Researcher: How does a small helical protein grip strands and loops that mix acidic side chains with glycines and only scattered hydrophobic groups? That is the problem posed by this site on an OsmC family peroxiredoxin from Armatimonadota.

The target: MSEEKHVFTVESIWTGDSDGEGTLSCEGRYTDYARPAQLGGPEGKSNPEELLVNAVVSCYSITLAILAERKRLPLERFEVTAEGDVVRQPDKSLKFTAIRLKPRLHLTDASEEIGAKALEAAVKAEDYCLISKALHGNVEITVEPVLAS

The starting 91-residue minibinder: SQRHKDEHIRRVVRAQRRYLNRVLASGLPPERVFRKLMTLLRQAEALRELMGEYGIRPPQIVREFEEVYRDVVAAVAEWRRRAEEEERRRQ

Modeller: All structures and binding outcomes here are computed, not measured. The binder's first helix lies across the target's strands, while its second reaches the loop around target Gly16. Each variant is made from the running best and compared with it.

Researcher: How do His8 to Lys and Gln43 to Asn change binding?

Modeller: They boost predicted binding, and both enter the running best. In the first helix, Lys8 trades histidine's broad packing for a salt bridge with target Glu11. In the second, Asn43 packs less than glutamine but keeps the hydrogen bond to target Gly16's backbone. Neither edit can take sole credit.

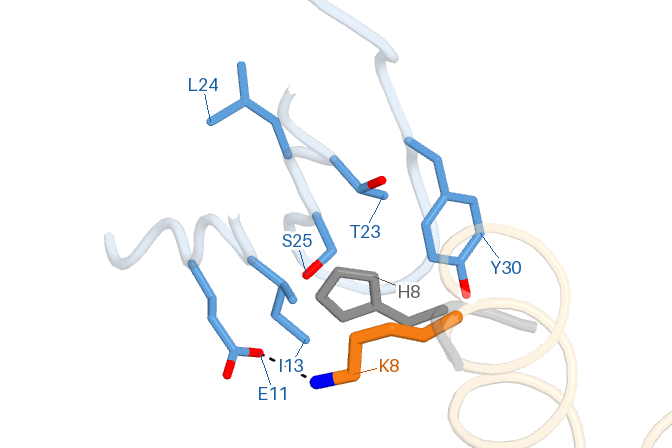
His8 to Lys near target Glu11, Ile13 and Tyr30, with the old side chain gray, the new one orange and target residues blue. These views use one predicted model apiece and draw its polar contacts as dashes; the text follows the consensus of the predictions, so the two can differ.

Researcher: Is the variant with Ala15 to Tyr and Arg18 to Ser a stronger binder?

Modeller: No, it is predicted to be far weaker, with no reliable placement. Ala15 sits against target Glu21, where a ring may not fit, and serine cannot replace Arg18's salt bridges to target Glu21 and Asp32.

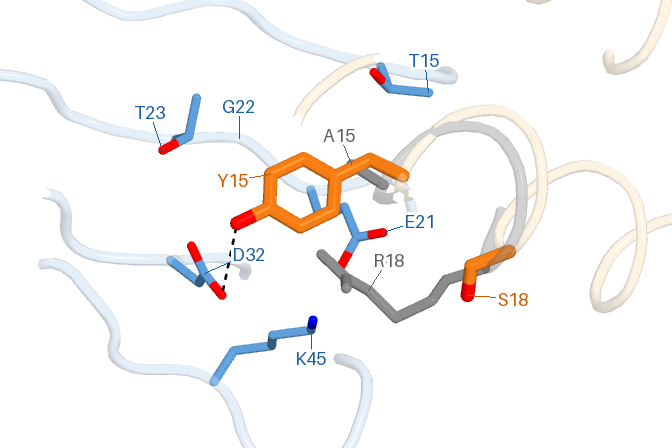
Ala15 to Tyr and Arg18 to Ser near target Glu21 and Asp32.

Researcher: Tighter or looser with His4 to Asn and Val12 to Lys?

Modeller: Much looser, by prediction. Asn4 keeps a backbone hydrogen bond with target Tyr30 but leaves target Gly28. Lys12 still touches target Ile13 but loses Thr23, perhaps because that patch prefers a compact hydrophobic group.

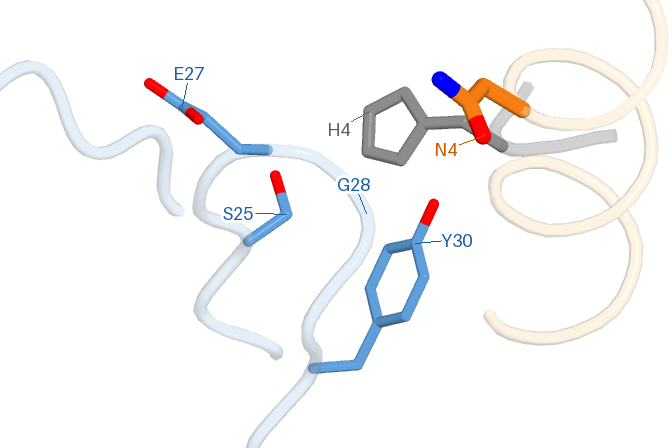
His4 to Asn near target Gly28 and Tyr30.

Researcher: Good or bad for binding: Ala15 to Arg with Tyr19 to Asn?

Modeller: Very bad in the model, which cannot settle on a pose. Tyr19 covers the target's Thr15, Gly16, Asp19 and Gly20 and hydrogen-bonds to Asp17 and Asp19. Asparagine probably cannot span that loop, and arginine may crowd alanine's place.

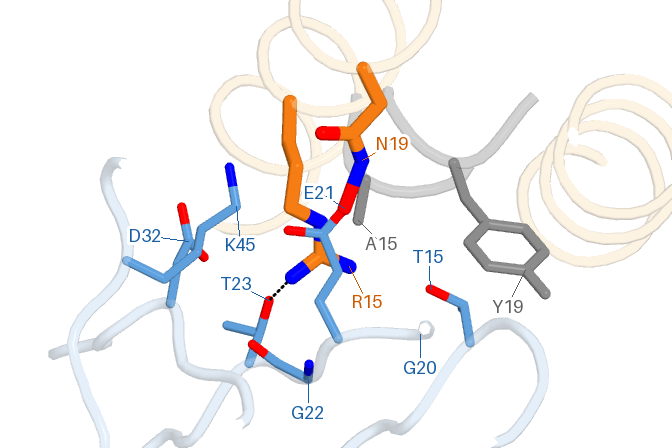
Ala15 to Arg and Tyr19 to Asn near target Thr15, Gly20 and Glu21.

Researcher: What do Glu7 to Tyr and Tyr19 to Leu do?

Modeller: They sharply erode predicted binding and leave the pose uncertain. Glu7 previously rested on target Tyr30. Leucine offers the target's acidic loop neither a flat ring nor a hydroxyl, which may explain the loss.

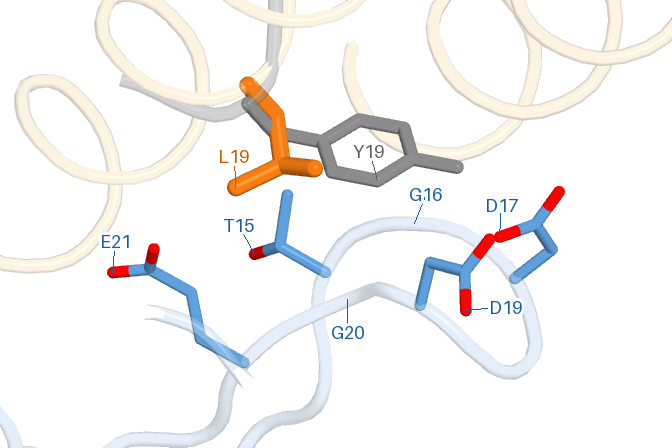
Tyr19 to Leu near target Gly16, Asp17 and Asp19.

Researcher: Do Arg11 to Ser, Ala15 to Ile and Thr39 to Ile make a stronger binder?

Modeller: No, a far weaker one is expected. Ser11 hydrogen-bonds to target Thr23 but gives up target Tyr30 and the Asp32 salt bridge. Ile39, in the second helix, still meets target Gly16. Ile15 touches more than alanine does, yet the binder's Val12 and Gln16 lose packing, suggesting it wedges the helix away.

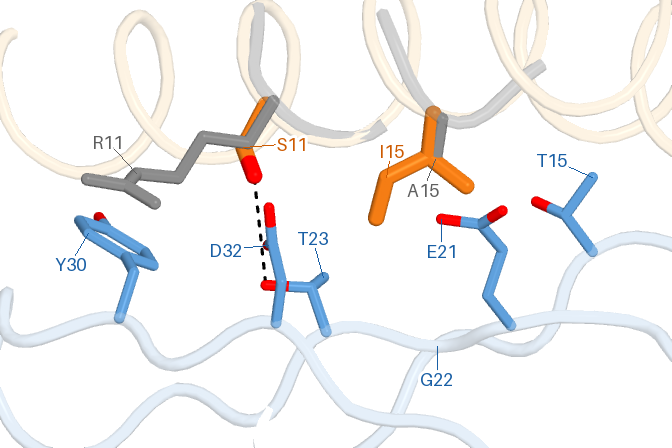
Ala15 to Ile and Arg11 to Ser near target Glu21, Thr23 and Asp32.

Researcher: Is binding tighter or looser after Glu7 to Asn and Gln16 to Tyr?

Modeller: Far looser, as modelled. Asn7 still meets target Tyr30, and Tyr16 still meets target Thr15. The binder's Val12 slips off target Thr23, but the contacts hardly explain so large a drop.

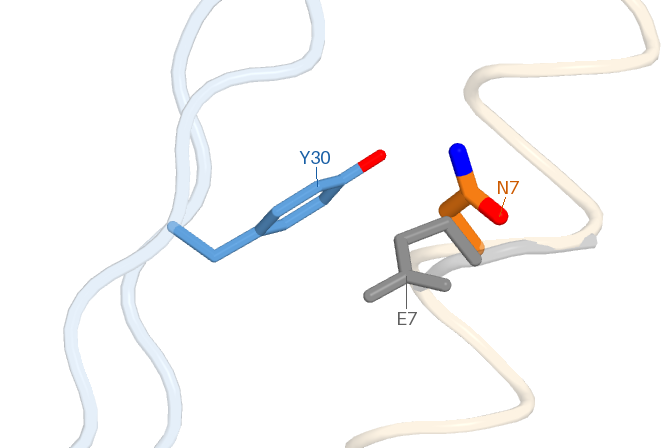
Edit Glu7 to Asn beside target Tyr30.

Researcher: Are Tyr19 to Glu and Leu50 to Phe good or bad?

Modeller: Bad for predicted binding. Glu19 loses tyrosine's hydrogen bonds and puts negative charge near target Asp17, which probably repels it. The binder's Arg22 also loses its bridge to target Glu21. In the second helix, Leu50 only grazes target Ile13, and Phe50 finds no lasting contact.

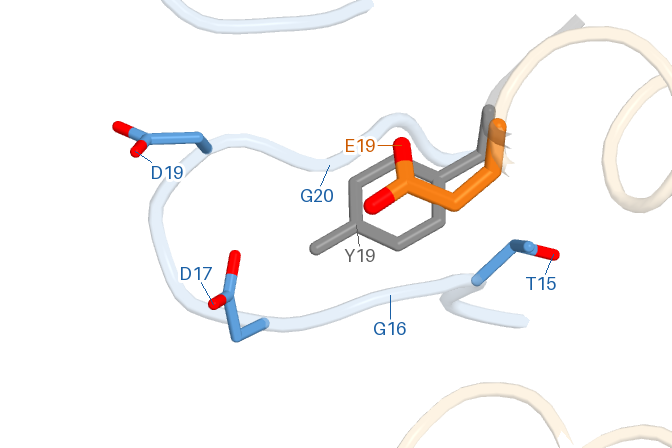
Tyr19 to Glu near target Asp17 and Asp19.

Researcher: What is the effect of Arg22 to Ser with Thr39 to Ser?

Modeller: Predicted binding falls steeply. Arg22 reaches the target's Asp19 backbone, Glu21 carboxylate and Pro42 ring, and serine, presumably too short, holds none of them. Ser39 merely brushes target Gly16, where threonine packs.

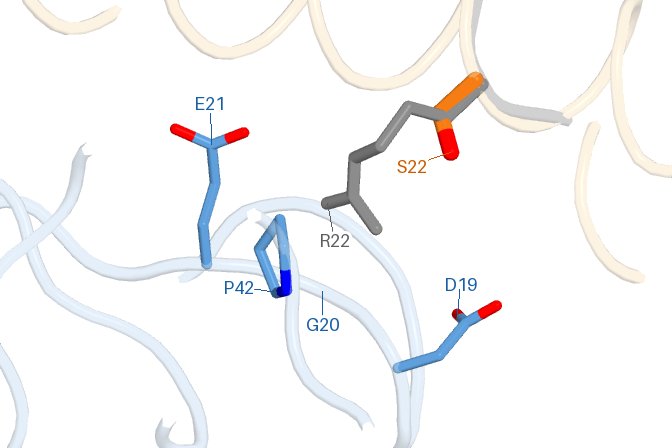
Arg22 to Ser near target Asp19, Glu21 and Pro42.

Researcher: Does the variant with His4 to Tyr and Thr39 to Arg bind more strongly?

Modeller: No, the prediction is weaker. Tyr4 keeps histidine's contacts and adds target Glu27, while Arg39 stays against target Gly16. These contacts leave the decline unexplained.

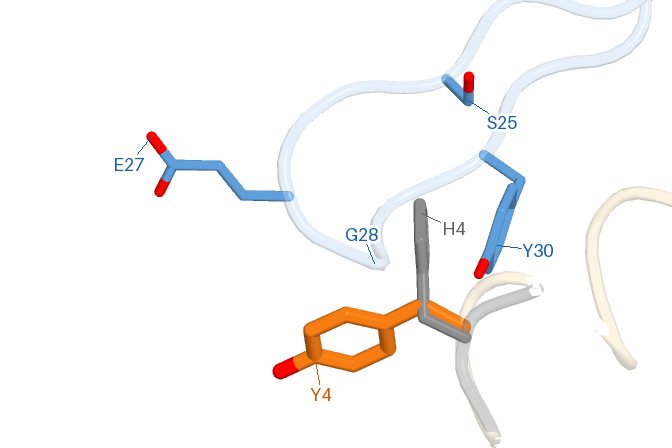
His4 to Tyr near target Glu27, Gly28 and Tyr30.

Researcher: Do His4 to Asp and Leu40 to Phe tighten or loosen binding?

Modeller: They loosen it greatly in the model. Asp4 scarcely reaches target Gly28 and Tyr30, losing the backbone hydrogen bond. In the second helix, Phe40 packs on target Thr15, which leucine only skims, but binder Tyr19 loses target Asp19, possibly displaced by the added bulk.

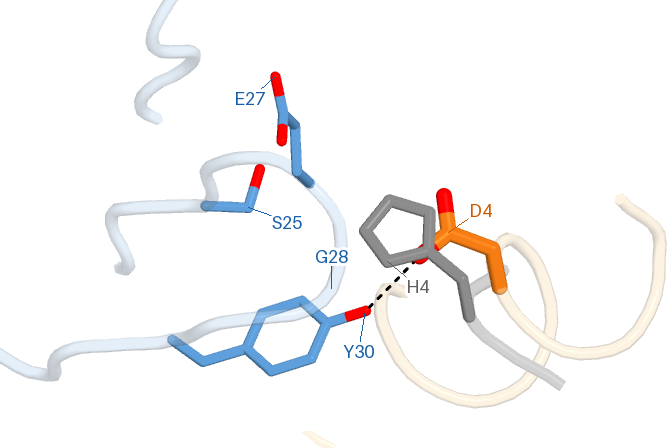
His4 to Asp near target Gly28 and Tyr30.

Researcher: Good or bad: Ala15 to Tyr together with Tyr19 to Ser?

Modeller: Very bad, computationally, with no dependable pose. A ring one helical turn earlier does not seem to replace the one covering the target's loop, and it may crowd target Glu21.

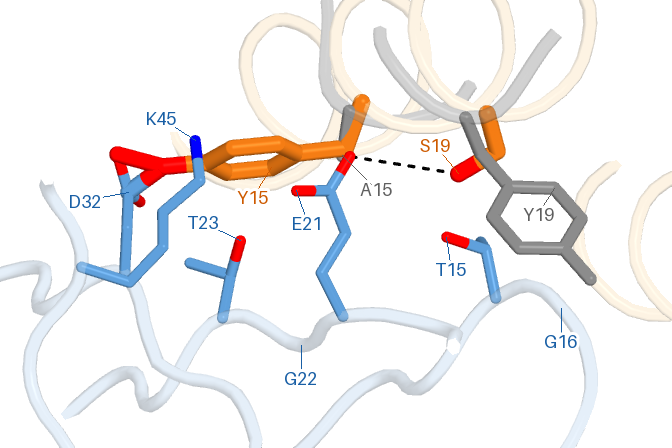
Tyr19 to Ser and Ala15 to Tyr near target Thr15, Gly16 and Glu21.

Researcher: How does binding respond to Gln16 to His and Asn43 to Gln?

Modeller: Predicted binding stays about level, so the running best stands. His16 takes over the contact with target Thr15. Gln43 keeps the hydrogen bond to target Gly16 and adds packing, while binder Thr39 loses that glycine, perhaps an even trade.

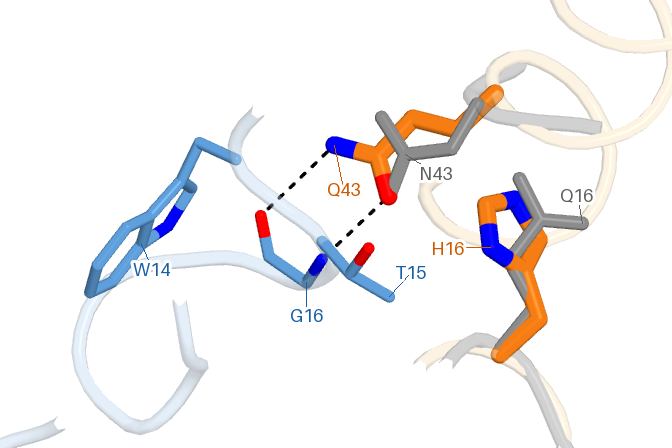
Asn43 to Gln and Gln16 to His near target Thr15 and Gly16.

Researcher: Is the binder stronger with Gln16 to Phe and Tyr54 to Arg?

Modeller: No, it is modelled as weaker. In the second helix, Arg54 forms a salt bridge with target Glu11, which tyrosine hardly reaches. Phe16 retains target Thr15, so the contacts show no clear cause, though a large ring may sit poorly there.

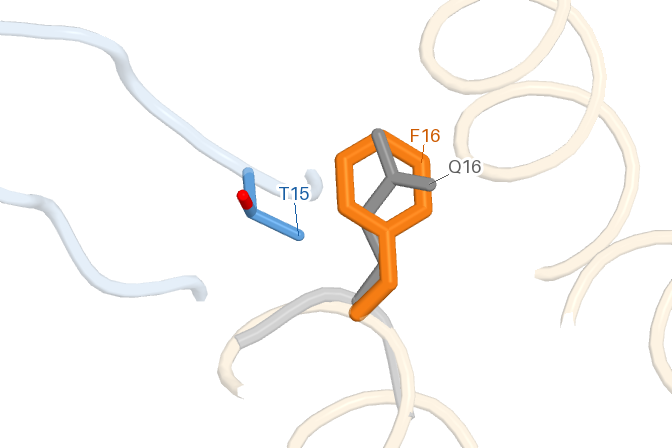
Gln16 to Phe beside target Thr15.

Researcher: Tighter or looser with Lys8 to Phe, Asn43 to Gln and Val62 to Ile?

Modeller: Tighter by prediction, and all three join the running best. Phe8 exchanges a salt bridge for packing across target Glu11, Ile13, Thr23, Ser25 and Tyr30, plausibly burying that patch well. Gln43 adds packing on target Thr15 and Gly16, although binder Arg11 loses its bridge to target Asp32. Position 62, in the third helix, makes no steady contact either way. No edit's share is isolated.

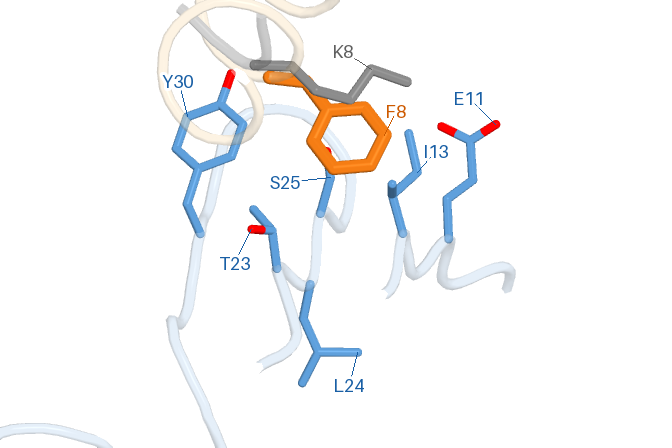
Lys8 to Phe near target Ile13, Thr23 and Tyr30.

Researcher: Would Glu7 to Arg, Phe8 to Ile and Arg22 to Lys be good or bad?

Modeller: Very bad for expected affinity. Arg7 stays on target Tyr30, but Ile8 covers only target Thr23 and Tyr30. Lys22 holds target Asp19 while losing Glu21 and Pro42. Preserving hydrophobicity or charge seems insufficient when the shape changes.

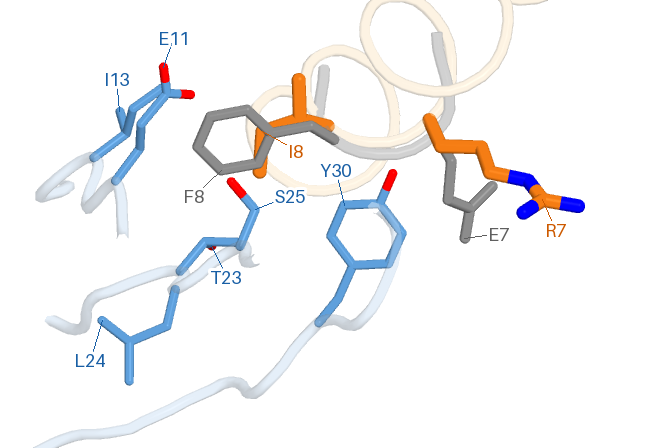
Phe8 to Ile and Glu7 to Arg near target Ile13, Thr23 and Tyr30.

Researcher: What happens with Gln43 to Asn and Tyr54 to Arg?

Modeller: Predicted binding improves, and both are carried into the running best. Asn43 keeps the hydrogen bond to target Gly16, and binder Thr39 regains that glycine. Arg54 pairs with target Glu11. Its earlier appearance alongside Phe16 and Lys8 fared worse, so any benefit may depend on its neighbours.

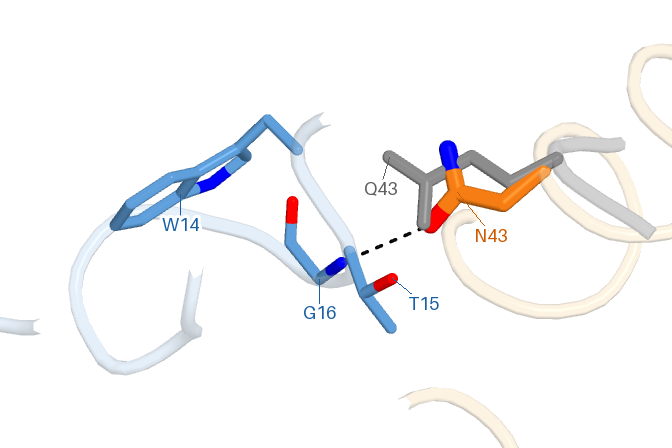
Gln43 to Asn near target Thr15 and Gly16.

Researcher: Do Arg11 to Gln, Ala15 to Gly and Arg54 to Ile strengthen binding?

Modeller: No, they are predicted to weaken it severely. Gln11 keeps target Tyr30, but the salt bridges to target Asp32 and Glu11 vanish with the arginines. Gly15 all but loses target Glu21 and may also destabilize the helix.

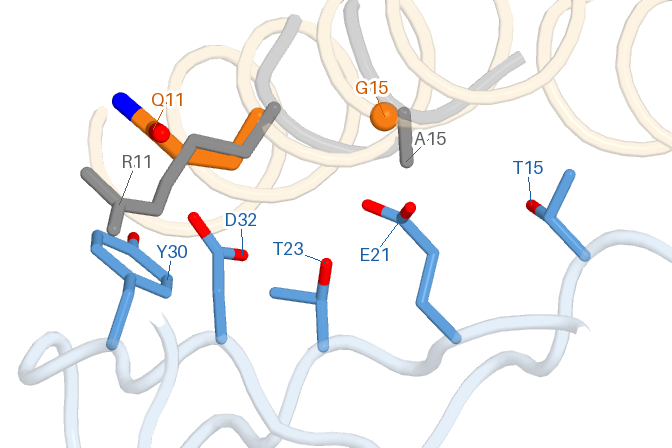
Arg11 to Gln and Ala15 to Gly near target Glu21, Tyr30 and Asp32.

Researcher: Is the variant with Tyr19 to Leu, Lys36 to Phe and Asn43 to Tyr tighter or looser?

Modeller: Far looser in the prediction, with no trustworthy pose. Lys36, in the second helix, bridges target Asp17 and Asp19, and Asn43 bonds to target Gly16. Replacing both along with Tyr19 probably strips that loop of its polar partners.

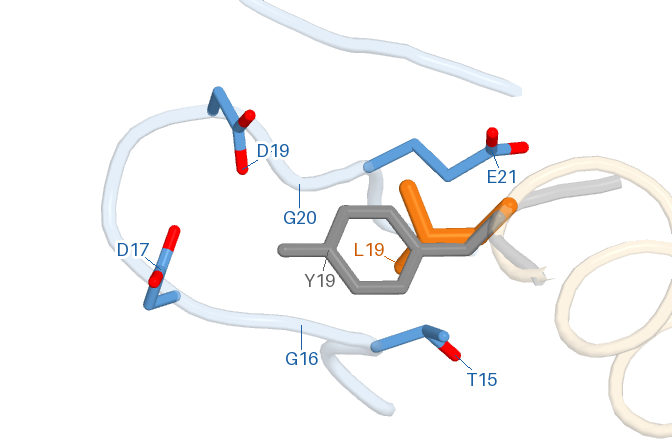
Tyr19 to Leu near target Asp17 and Asp19, with the variant laid onto the earlier design's pose.

Researcher: Which design comes out best overall?

Modeller: The one carrying His8 to Phe, Gln43 to Asn, Tyr54 to Arg and Val62 to Ile relative to the start. Its predicted binding is far better, and its interface is confidently modelled.

Its sequence: SQRHKDEFIRRVVRAQRRYLNRVLASGLPPERVFRKLMTLLRNAEALRELMGERGIRPPQIIREFEEVYRDVVAAVAEWRRRAEEEERRRQ

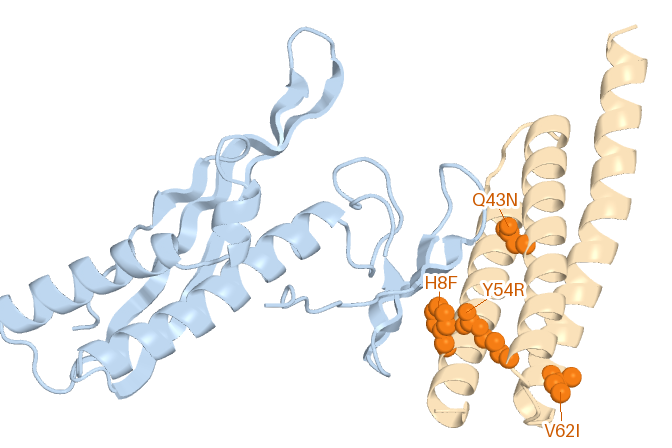
The whole final complex, with the target pale blue, the binder pale orange and side chains differing from the start as orange spheres.

Researcher: So what does this target want from a binder?

Modeller: The predictions favor broad packing over its strands, flanked by positive partners for its acids. On the binder, that means Phe8 and Val12 over target Ile13 and Thr23, and Tyr19 covering the glycine-rich loop and bonding to its aspartates. Arg11, Arg18 and Arg22 serve target Asp32 and Glu21, Lys36 serves target Asp17 and Asp19, and Arg54 serves target Glu11. Binder position 43 suits an amide that reaches target Gly16's backbone, and position 15 suits alanine's small methyl group.

Because edits come in groups, individual preferences remain inferences. Still, the predictions argue against replacing binder His4, Glu7 or Tyr19, shortening the first helix's arginines, adding bulk at position 15 or large aromatic rings at 16, and bringing negative charge to the target's acidic loop.